Designing a nanobody against archaeal SRP19

A lysine on one of the target's helices stands out at this site, because the starting nanobody reaches it with both framework and CDR2 side chains. The target is an archaeal signal recognition particle 19 kDa protein (SRP19). All structures and outcomes here are model predictions, and none has been checked at the bench.

Target sequence: MRDHSKWVIWPEYLDARRSRKEGRRVPLNLAIPKPTIKEIIKSAKMLDLNPVYVEDKKYPKNWWASKGLVLVDKKASKEKILKMIAQKIRELRST

Starting nanobody: QVQLVQSGGGLVQAGGSLRLSCAASVRLSDLISIGWYRQAPGKQRELVADIFDGGDTLYADSGKGRFTISRDNAKNTVYLQMNRLKPEDTAVYYCHALGYKGRNPNAWGQGTQVTVSS

Modelled complex:
């Protein structure tokens, strides 16, 4: 109905192992090595972003790994949301 | 299409306990996650607890330490045990399943009222 638009979150956007030229879109100090779809979904749920998983046709049902992407609500700018997700993943890994 | 049938809920005194159940029409392993959200009058729906295909769980801060999500894969059913209930826990609780896009789409249960009196 209203605003079904979502931001596309690729795992490489958050990946500390990638340079910005290789697709990283958060500062290195916020990035996480080997971010997974599962971690992005968990973080987005905690941030109330109503995530949706879109599987990679090459690797269907691989949500626990790094294949595919996550759609999240546009509750803020894409850059701000990427930083929030990255920080939440860091918090999840610290427990 | 995934169907979710909820049971449980009701009126309870503060400090009491309730157990919510949600039966799915598909195997739980065919879902990414299944769990509960809640919506109090005049508030936005919020996450309460979730359990993922691998068995790992996720809890919102509001019920952490008091609520436990569990599942019975043979019965395609998830449970939310809610202990030490507070008036602030009063809400309609909705079971929610997150599916794989193009396979088992998102589904919501019918809602169950939980009322905690002081």
């Amino acid at each position: 109905m209203r605003d079904h638009s979502k931001w596309v979150i690729w795992p490489e956007y958050l990946d500390a192992r990638r340079s910005r030229k290789e697709g990283r879109r958060v500062p290195l100090n916020l990035a996480i090595p080997k971010p997974t779809i599962k971690e992005i979904i968990k973080s987005a749920k905690m941030l109330d972003l109503n995530p949706v998983y879109v599987e990679d046709k090459k690797y269907p049902k691989n949500w626990w790994a790094s294949k595919g992407l996550v759609l999240v609500d546009k509750k803020a700018s894409k850059e701000k949301i990427l930083k929030m997700i990255a920080q939440k993943i860091r918090e999840l890994r610290s427990t | 299409q995934v169907q979710l049938v909820q049971s449980g809920g009701g009126l309870v005194q503060a400090g009491g306990s309730l157990r919510l159940s949600c039966a799915a029409s598909v195997r739980l392993s065919d879902l990414i996650s299944i769990g509960w959200y809640r919506q109090a009058p005049g508030k936005q729906r919020e996450l309460v607890a979730d359990i993922f295909d691998g068995g790992d769980t996720l809890y919102a801060d509001s019920g952490k330490g008091r609520f436990t999500i569990s599942r019975d894969n043979a019965k395609n059913t998830v449970y939310l045990q809610m202990n030490r209930l507070k008036p602030e826990d009063t809400a309609v609780y909705y079971c929610h399943a997150l599916g794989y896009k193009g396979r088992n789409p998102n589904a919501w249960g019918q809602g169950t009222q939980v009322t905690v009196s002081s």

Numbering runs sequentially along each chain, without an antibody scheme. That lysine is target K45, on a helical face with K38, I41, K42 and M46. Nearby are target P51 in a loop, V52 and Y53 in a strand, and E55 in the following loop. Substitutions are always in the binder, and each design is compared with the parent sequence, meaning the best one so far.

1. L98F/K101A changes CDR3, where L98 packs against target I41 and K101 grazes target E55. In the modelled complex, this is an affinity-enhancing change, and it becomes the parent sequence. F98 reaches target I41, K45, P51, V52 and Y53, while A101 forms a backbone-to-backbone hydrogen bond with Y53. Binder N106 gains a hydrogen bond to the target P51 backbone, and binder Y37 loses one to K45. The ring plausibly fills the space between helix and strand, though either substitution could supply the gain.

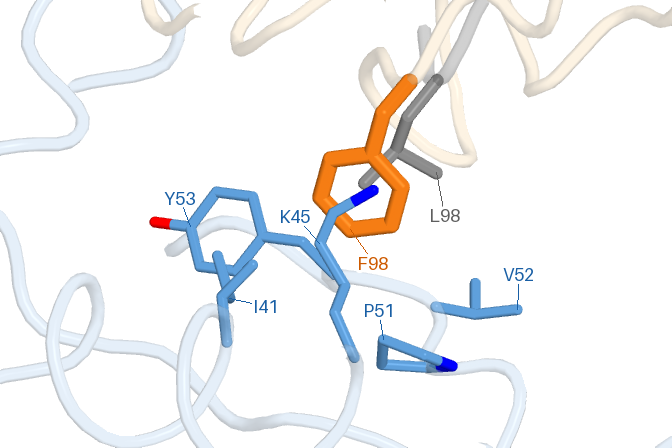
L98F beside target I41, K45, P51, V52 and Y53, with the old side chain gray, the new one orange and target residues blue. Only one of the repeated predictions is pictured each time, with dashes for its possible hydrogen bonds; only those that persist from model to model count as bonds in the text.

2. D56N/A101F alters the CDR2 aspartate that forms salt bridges with target K38 and K42, and the alanine bonded to the target Y53 backbone. Against the parent sequence, predicted binding is much weaker. No reliable pose emerges. Asparagine has aspartate's shape without its charge, so weaker attraction to the lysines is one possibility, and bulk at 101 is another.

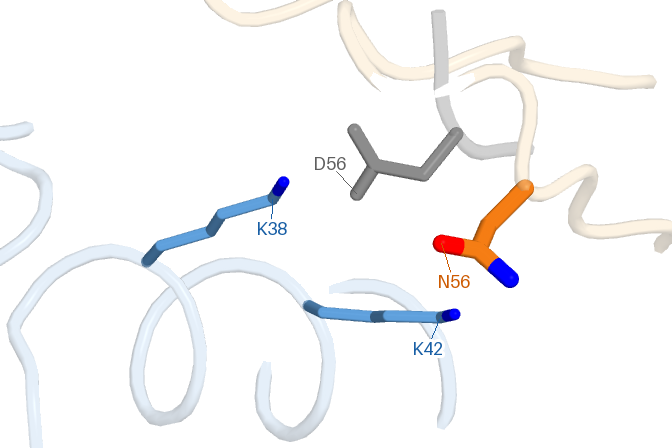
D56N with target K38 and K42.

3. F52M/A101G replaces the CDR2 ring lying against target K38, I41, K42, K45 and W63, along with the same alanine. Here the pair sharply lowers predicted binding. The binder cannot be placed with confidence. Methionine lacks a flat aromatic face and glycine loosens the backbone, so both could cost order at the interface.

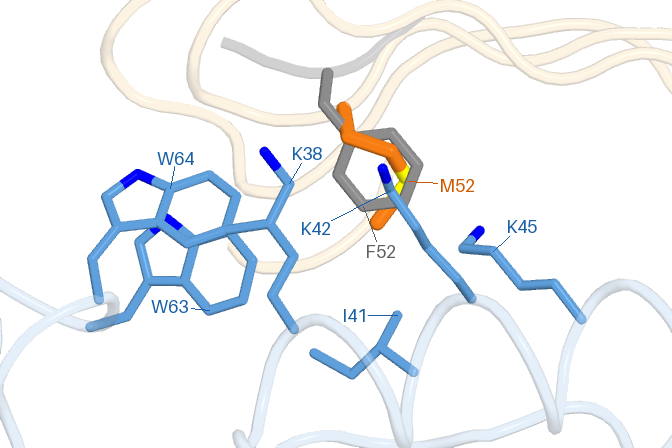
F52M, overlaid on the earlier pose, with target K38, I41, K42, K45, W63 and W64.

4. F98Y/A101L adds a hydroxyl to the ring between the target's helix and strand, and enlarges the alanine paired with target Y53. The variant is expected to bind far less strongly. Y98 keeps the packing and hydrogen-bonds to the backbone of target P51 and Y53, but the backbone bond at 101 and the bond from binder N106 disappear. The hydroxyl may be competing for backbone partners already in use.

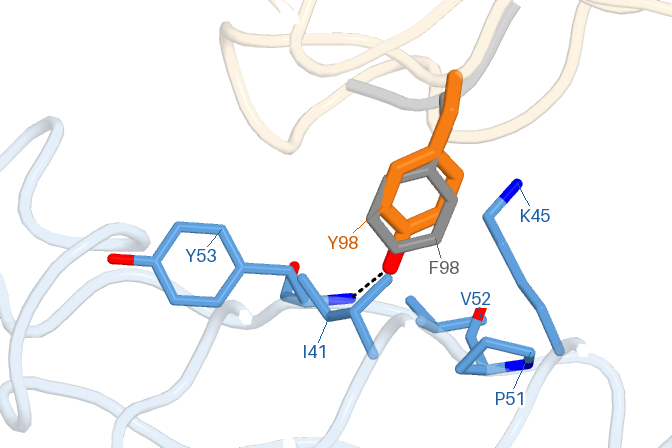
F98Y among target I41, K45, P51, V52 and Y53.

5. G102K/R103F changes a CDR3 glycine with no stable contact and an arginine that forms a salt bridge with target E55. The predicted affinity is compromised. F103 finds no lasting partner, K102 only brushes E55, and binder N106 loses its bond to target P51. Shifting the positive charge along by one residue apparently does not replace the salt bridge.

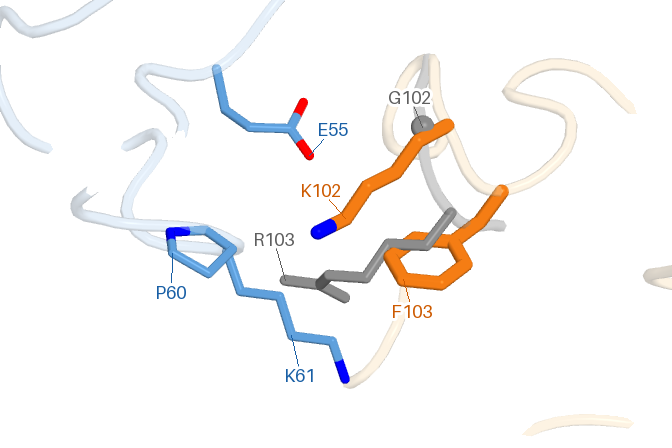
R103F and G102K near target E55, P60 and K61.

6. Y100L/R103D replaces the CDR3 tyrosine resting on target Y53 and E55, and again the arginine paired with E55. For the computed complex, the change is affinity-reducing. Neither new residue holds a contact, and the N106 bond is lost, although binder D53 now meets target W63. An aspartate near a glutamate may push this part of the loop away.

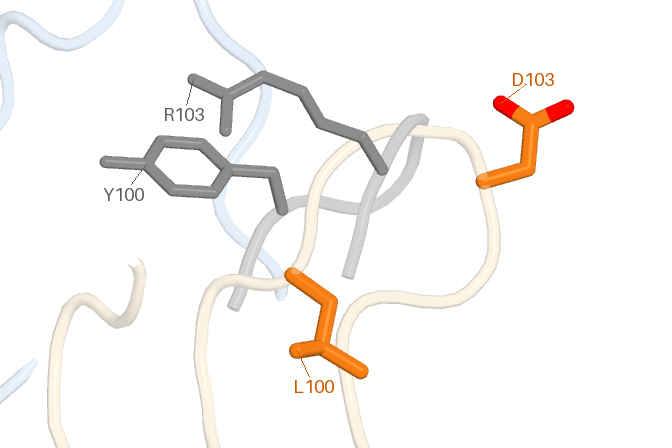
Y100L and R103D, with the old binder overlaid on the new pose and no target residue near enough to draw.

7. Y100S/G102S puts serines in place of that tyrosine on target Y53 and E55 and the non-contacting glycine. Compared with the parent sequence, binding is predicted to be stronger, so this becomes the new parent sequence. S100 still packs against Y53 and E55, and S102 lightly touches target D56. The contacts hardly explain the gain. Less bulk at 100 or less flexibility at 102 might help the loop settle.

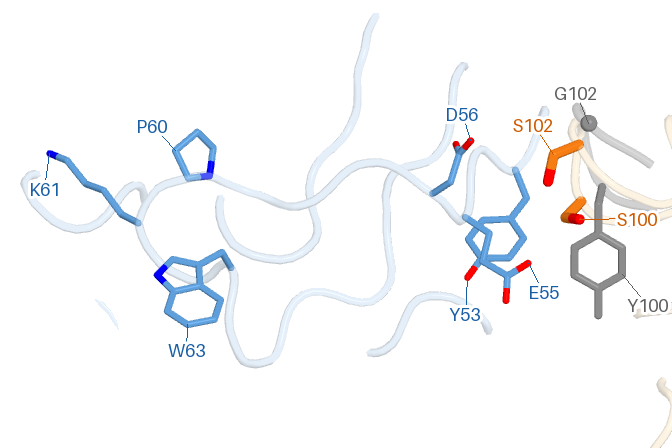
Y100S and G102S with target Y53, E55, D56, P60, K61 and W63.

8. F52Q/A101L changes the ring now packed on target K38, I41 and K42, and the alanine bonded to target Y53. Here modelled binding drops steeply. Q52 only skims the target, and binder D56 loses its salt bridge to K42. L101 keeps the backbone bond and adds packing on target V52 and V54, which suggests the trouble lies mainly in putting a polar side chain on the helix's hydrophobic patch.

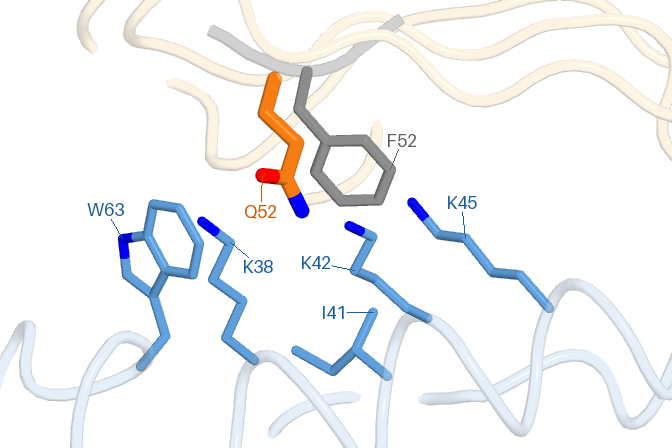
F52Q with target K38, I41, K42, K45 and W63.

9. S33T/L58F enlarges a CDR1 serine hydrogen-bonded to target K45 and a CDR2 leucine packed on target K42 and M46. The model suggests that this variant binds less strongly. T33 keeps the bond, but F58 holds only M46. Framework L47 loses its contacts with target M46 and D48, and binder D50 loses its packing on K45. The extra bulk may lift this edge of the binder.

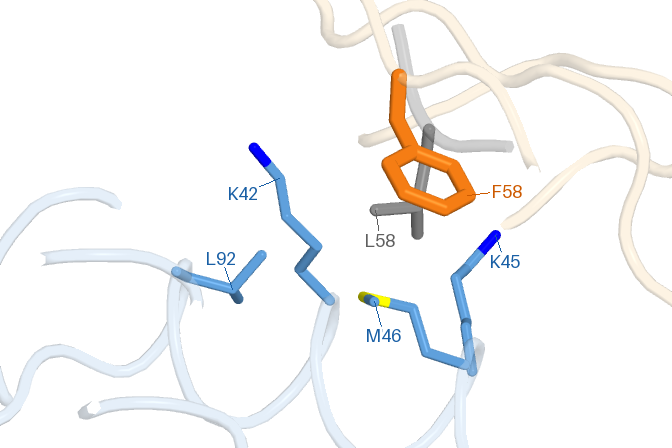
L58F beside target K42, K45, M46 and L92.

10. F98A/S100Y removes the ring spanning target I41 to Y53 and restores tyrosine where serine touches target Y53 and E55. Predicted affinity falls in the compromised class. A98 barely reaches K45 and P51. Y100 adds contacts with target K61 and W63, and the framework contacts rearrange around target D48. These peripheral gains seem unable to make up for a gap in the middle.

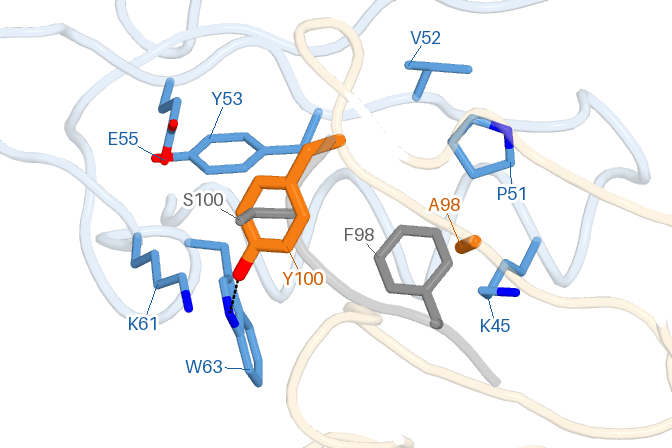
S100Y and F98A with target K45, P51, V52, Y53, E55, K61 and W63.

11. D50F/Y59V changes two CDR2 residues, the aspartate in a salt bridge with target K45 and a tyrosine just touching target M46. In the predicted complex, this is a strongly affinity-reducing change. No dependable binding mode is found. Since Y59 makes so little contact, the likelier cause is crowding K45 with a ring while removing its countercharge.

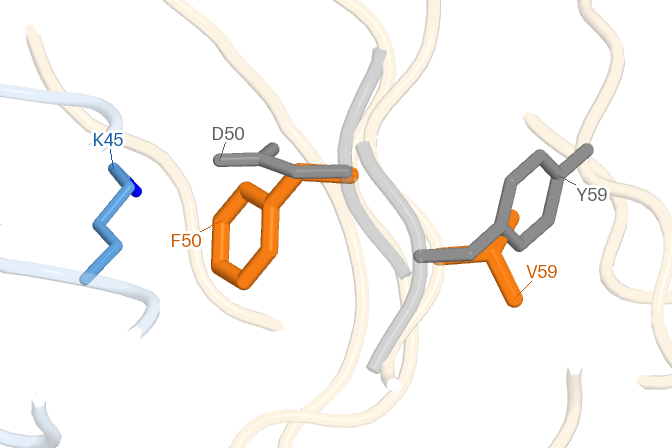
D50F and Y59V, overlaid on the earlier pose, with target K45.

12. G99L/A101E alters a CDR3 glycine that grazes target Y53 and the alanine bonded to that residue's backbone. Relative to the parent sequence, computed binding is weaker. E101 keeps the bond and packs on target V52 and V54, but L99 has no steady partner. Binder F98 loses target V52, and binder L47 loses M46 and D48, despite small gains elsewhere. Replacing the glycine may distort the loop next to F98.

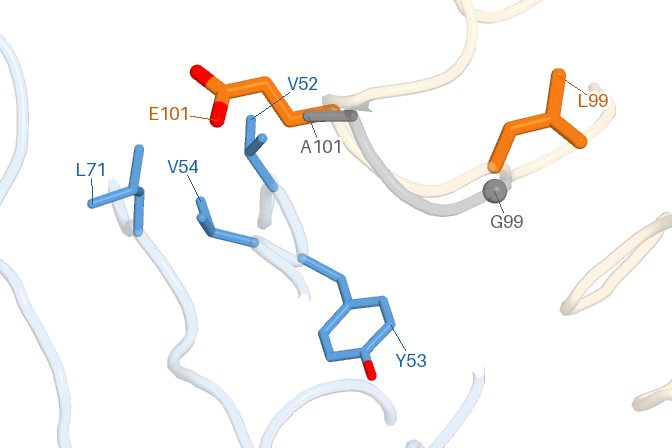
A101E and G99L near target V52, Y53, V54 and L71.

13. D50Q/F52L replaces the salt-bridge partner of target K45 and the ring on target K38, I41 and K42. Here the substitutions greatly lower expected binding. The model settles on no convincing pose. Glutamine can hydrogen-bond but carries no charge, and leucine offers less surface, so both grips on the helix probably loosen.

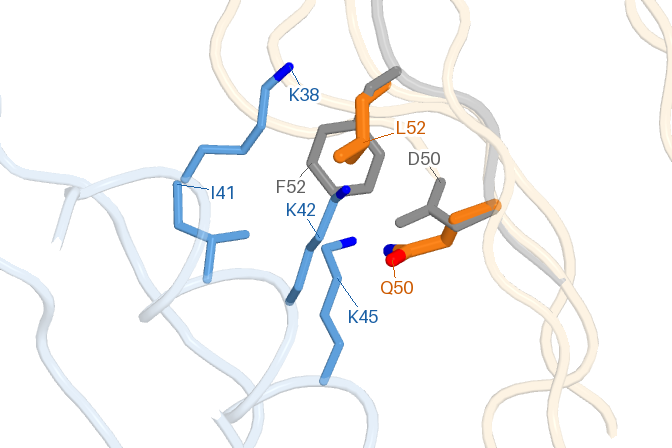
F52L and D50Q, overlaid on the earlier pose, with target K38, I41, K42 and K45.

14. S33D/L58Q changes the serine bonded to target K45 and the leucine on target K42 and M46. The variant probably binds less strongly, according to the model. D33 makes a salt bridge with K45, Q58 keeps both neighbours, and target I41 passes from binder F52 to binder I32. The contacts give no clear cause. Binder D50 already pairs with K45, so a second acid may add little, and glutamine may suit M46 less well than leucine.

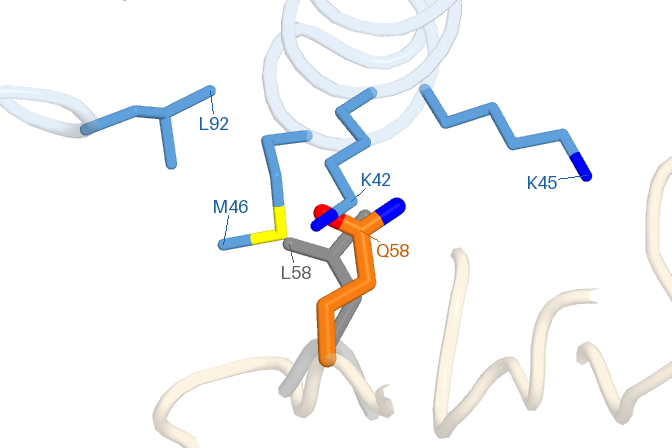
L58Q beside target K42, K45, M46 and L92.

15. D56L/A101L puts leucines in place of the aspartate bridging target K38 and K42 and the alanine paired with target Y53. Affinity is predicted to be severely compromised. L56 only brushes K42. L101 keeps its backbone bond and packs on target V52 and V54, and binder R103 bonds to the target P60 backbone. The missing salt bridges are the most evident cost.

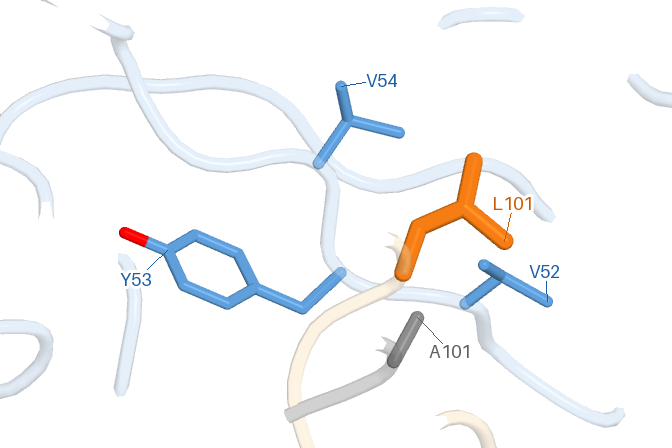
A101L with target V52, Y53 and V54.

16. F52L/D56I changes the ring on target K38, I41 and K42 and the aspartate paired with those lysines. For the modelled complex, this is a heavily affinity-reducing change. L52 still meets the lysines but loses I41, and I56 makes only glancing contact with them. Hydrophobic character alone seems insufficient on a surface that also presents charged tips.

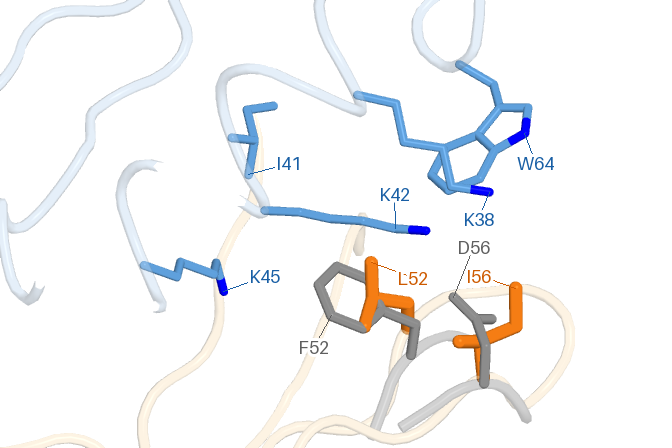
F52L and D56I with target K38, I41, K42, K45 and W64.

17. Y59A/F98H trims the tyrosine grazing target M46 and swaps the ring between the target's helix and strand. Against the parent sequence, predicted binding is far weaker. A59 has no stable contact, and H98 hydrogen-bonds to the target P51 backbone but loses V52 and Y53. Binder L47 and F52 also lose contacts, while others appear at the margins. A smaller, more polar ring likely fills this space poorly, though Y59 may also support CDR2.

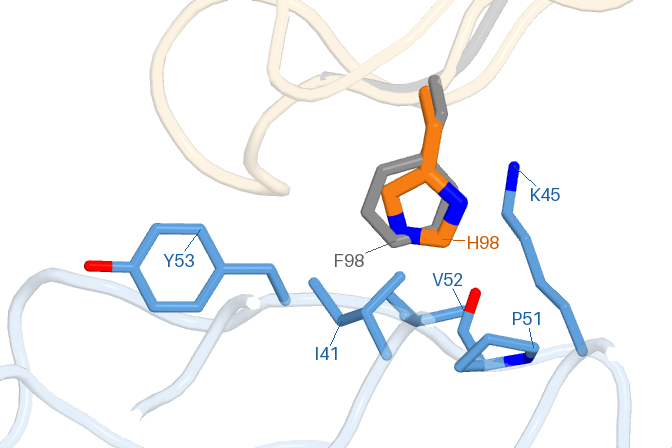
F98H among target I41, K45, P51, V52 and Y53.

The best sequence is design 7, which carries L98F/Y100S/K101A/G102S. It is predicted to bind far better than the starting nanobody, with a confidently modelled interface.

Final nanobody: QVQLVQSGGGLVQAGGSLRLSCAASVRLSDLISIGWYRQAPGKQRELVADIFDGGDTLYADSGKGRFTISRDNAKNTVYLQMNRLKPEDTAVYYCHAFGSASRNPNAWGQGTQVTVSS

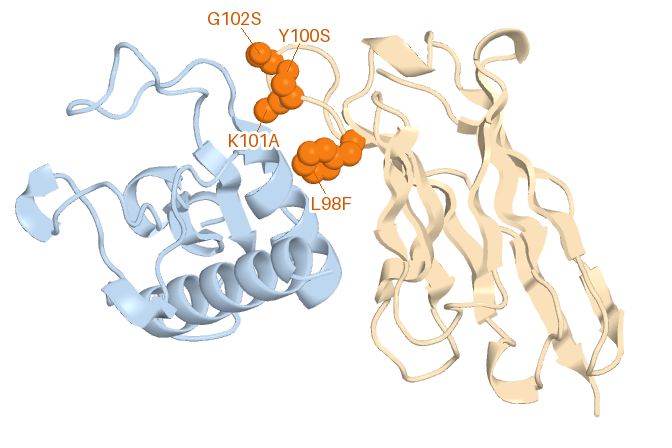
The final complex, with the target pale blue, the binder pale orange and the side chains that differ from the start as orange spheres.

Substitutions always came in pairs, so preferences at single positions are inferences. On the target's helix, the predictions favor acids for the lysine tips and nonpolar packing along their stems. Binder D50 pairs with target K45, helped by S33, and binder D56 pairs with K38 and K42. Binder F52 covers target I41 and the neighbouring lysines, while L58 and L47 cover M46. Every design that replaces D50, F52 or D56 is predicted to bind much more weakly.

Toward the target's strand, the predictions favor phenylalanine at binder 98, glycine at 99, serines at 100 and 102, alanine at 101 with its backbone bonded to target Y53, and arginine at 103 facing target E55. They argue against neutralizing the CDR2 acids, shrinking either phenylalanine or making it more polar, and adding bulk at 58 or 101. An extra hydrogen bond or salt bridge is no assurance of better predicted binding when it comes at the expense of these contacts.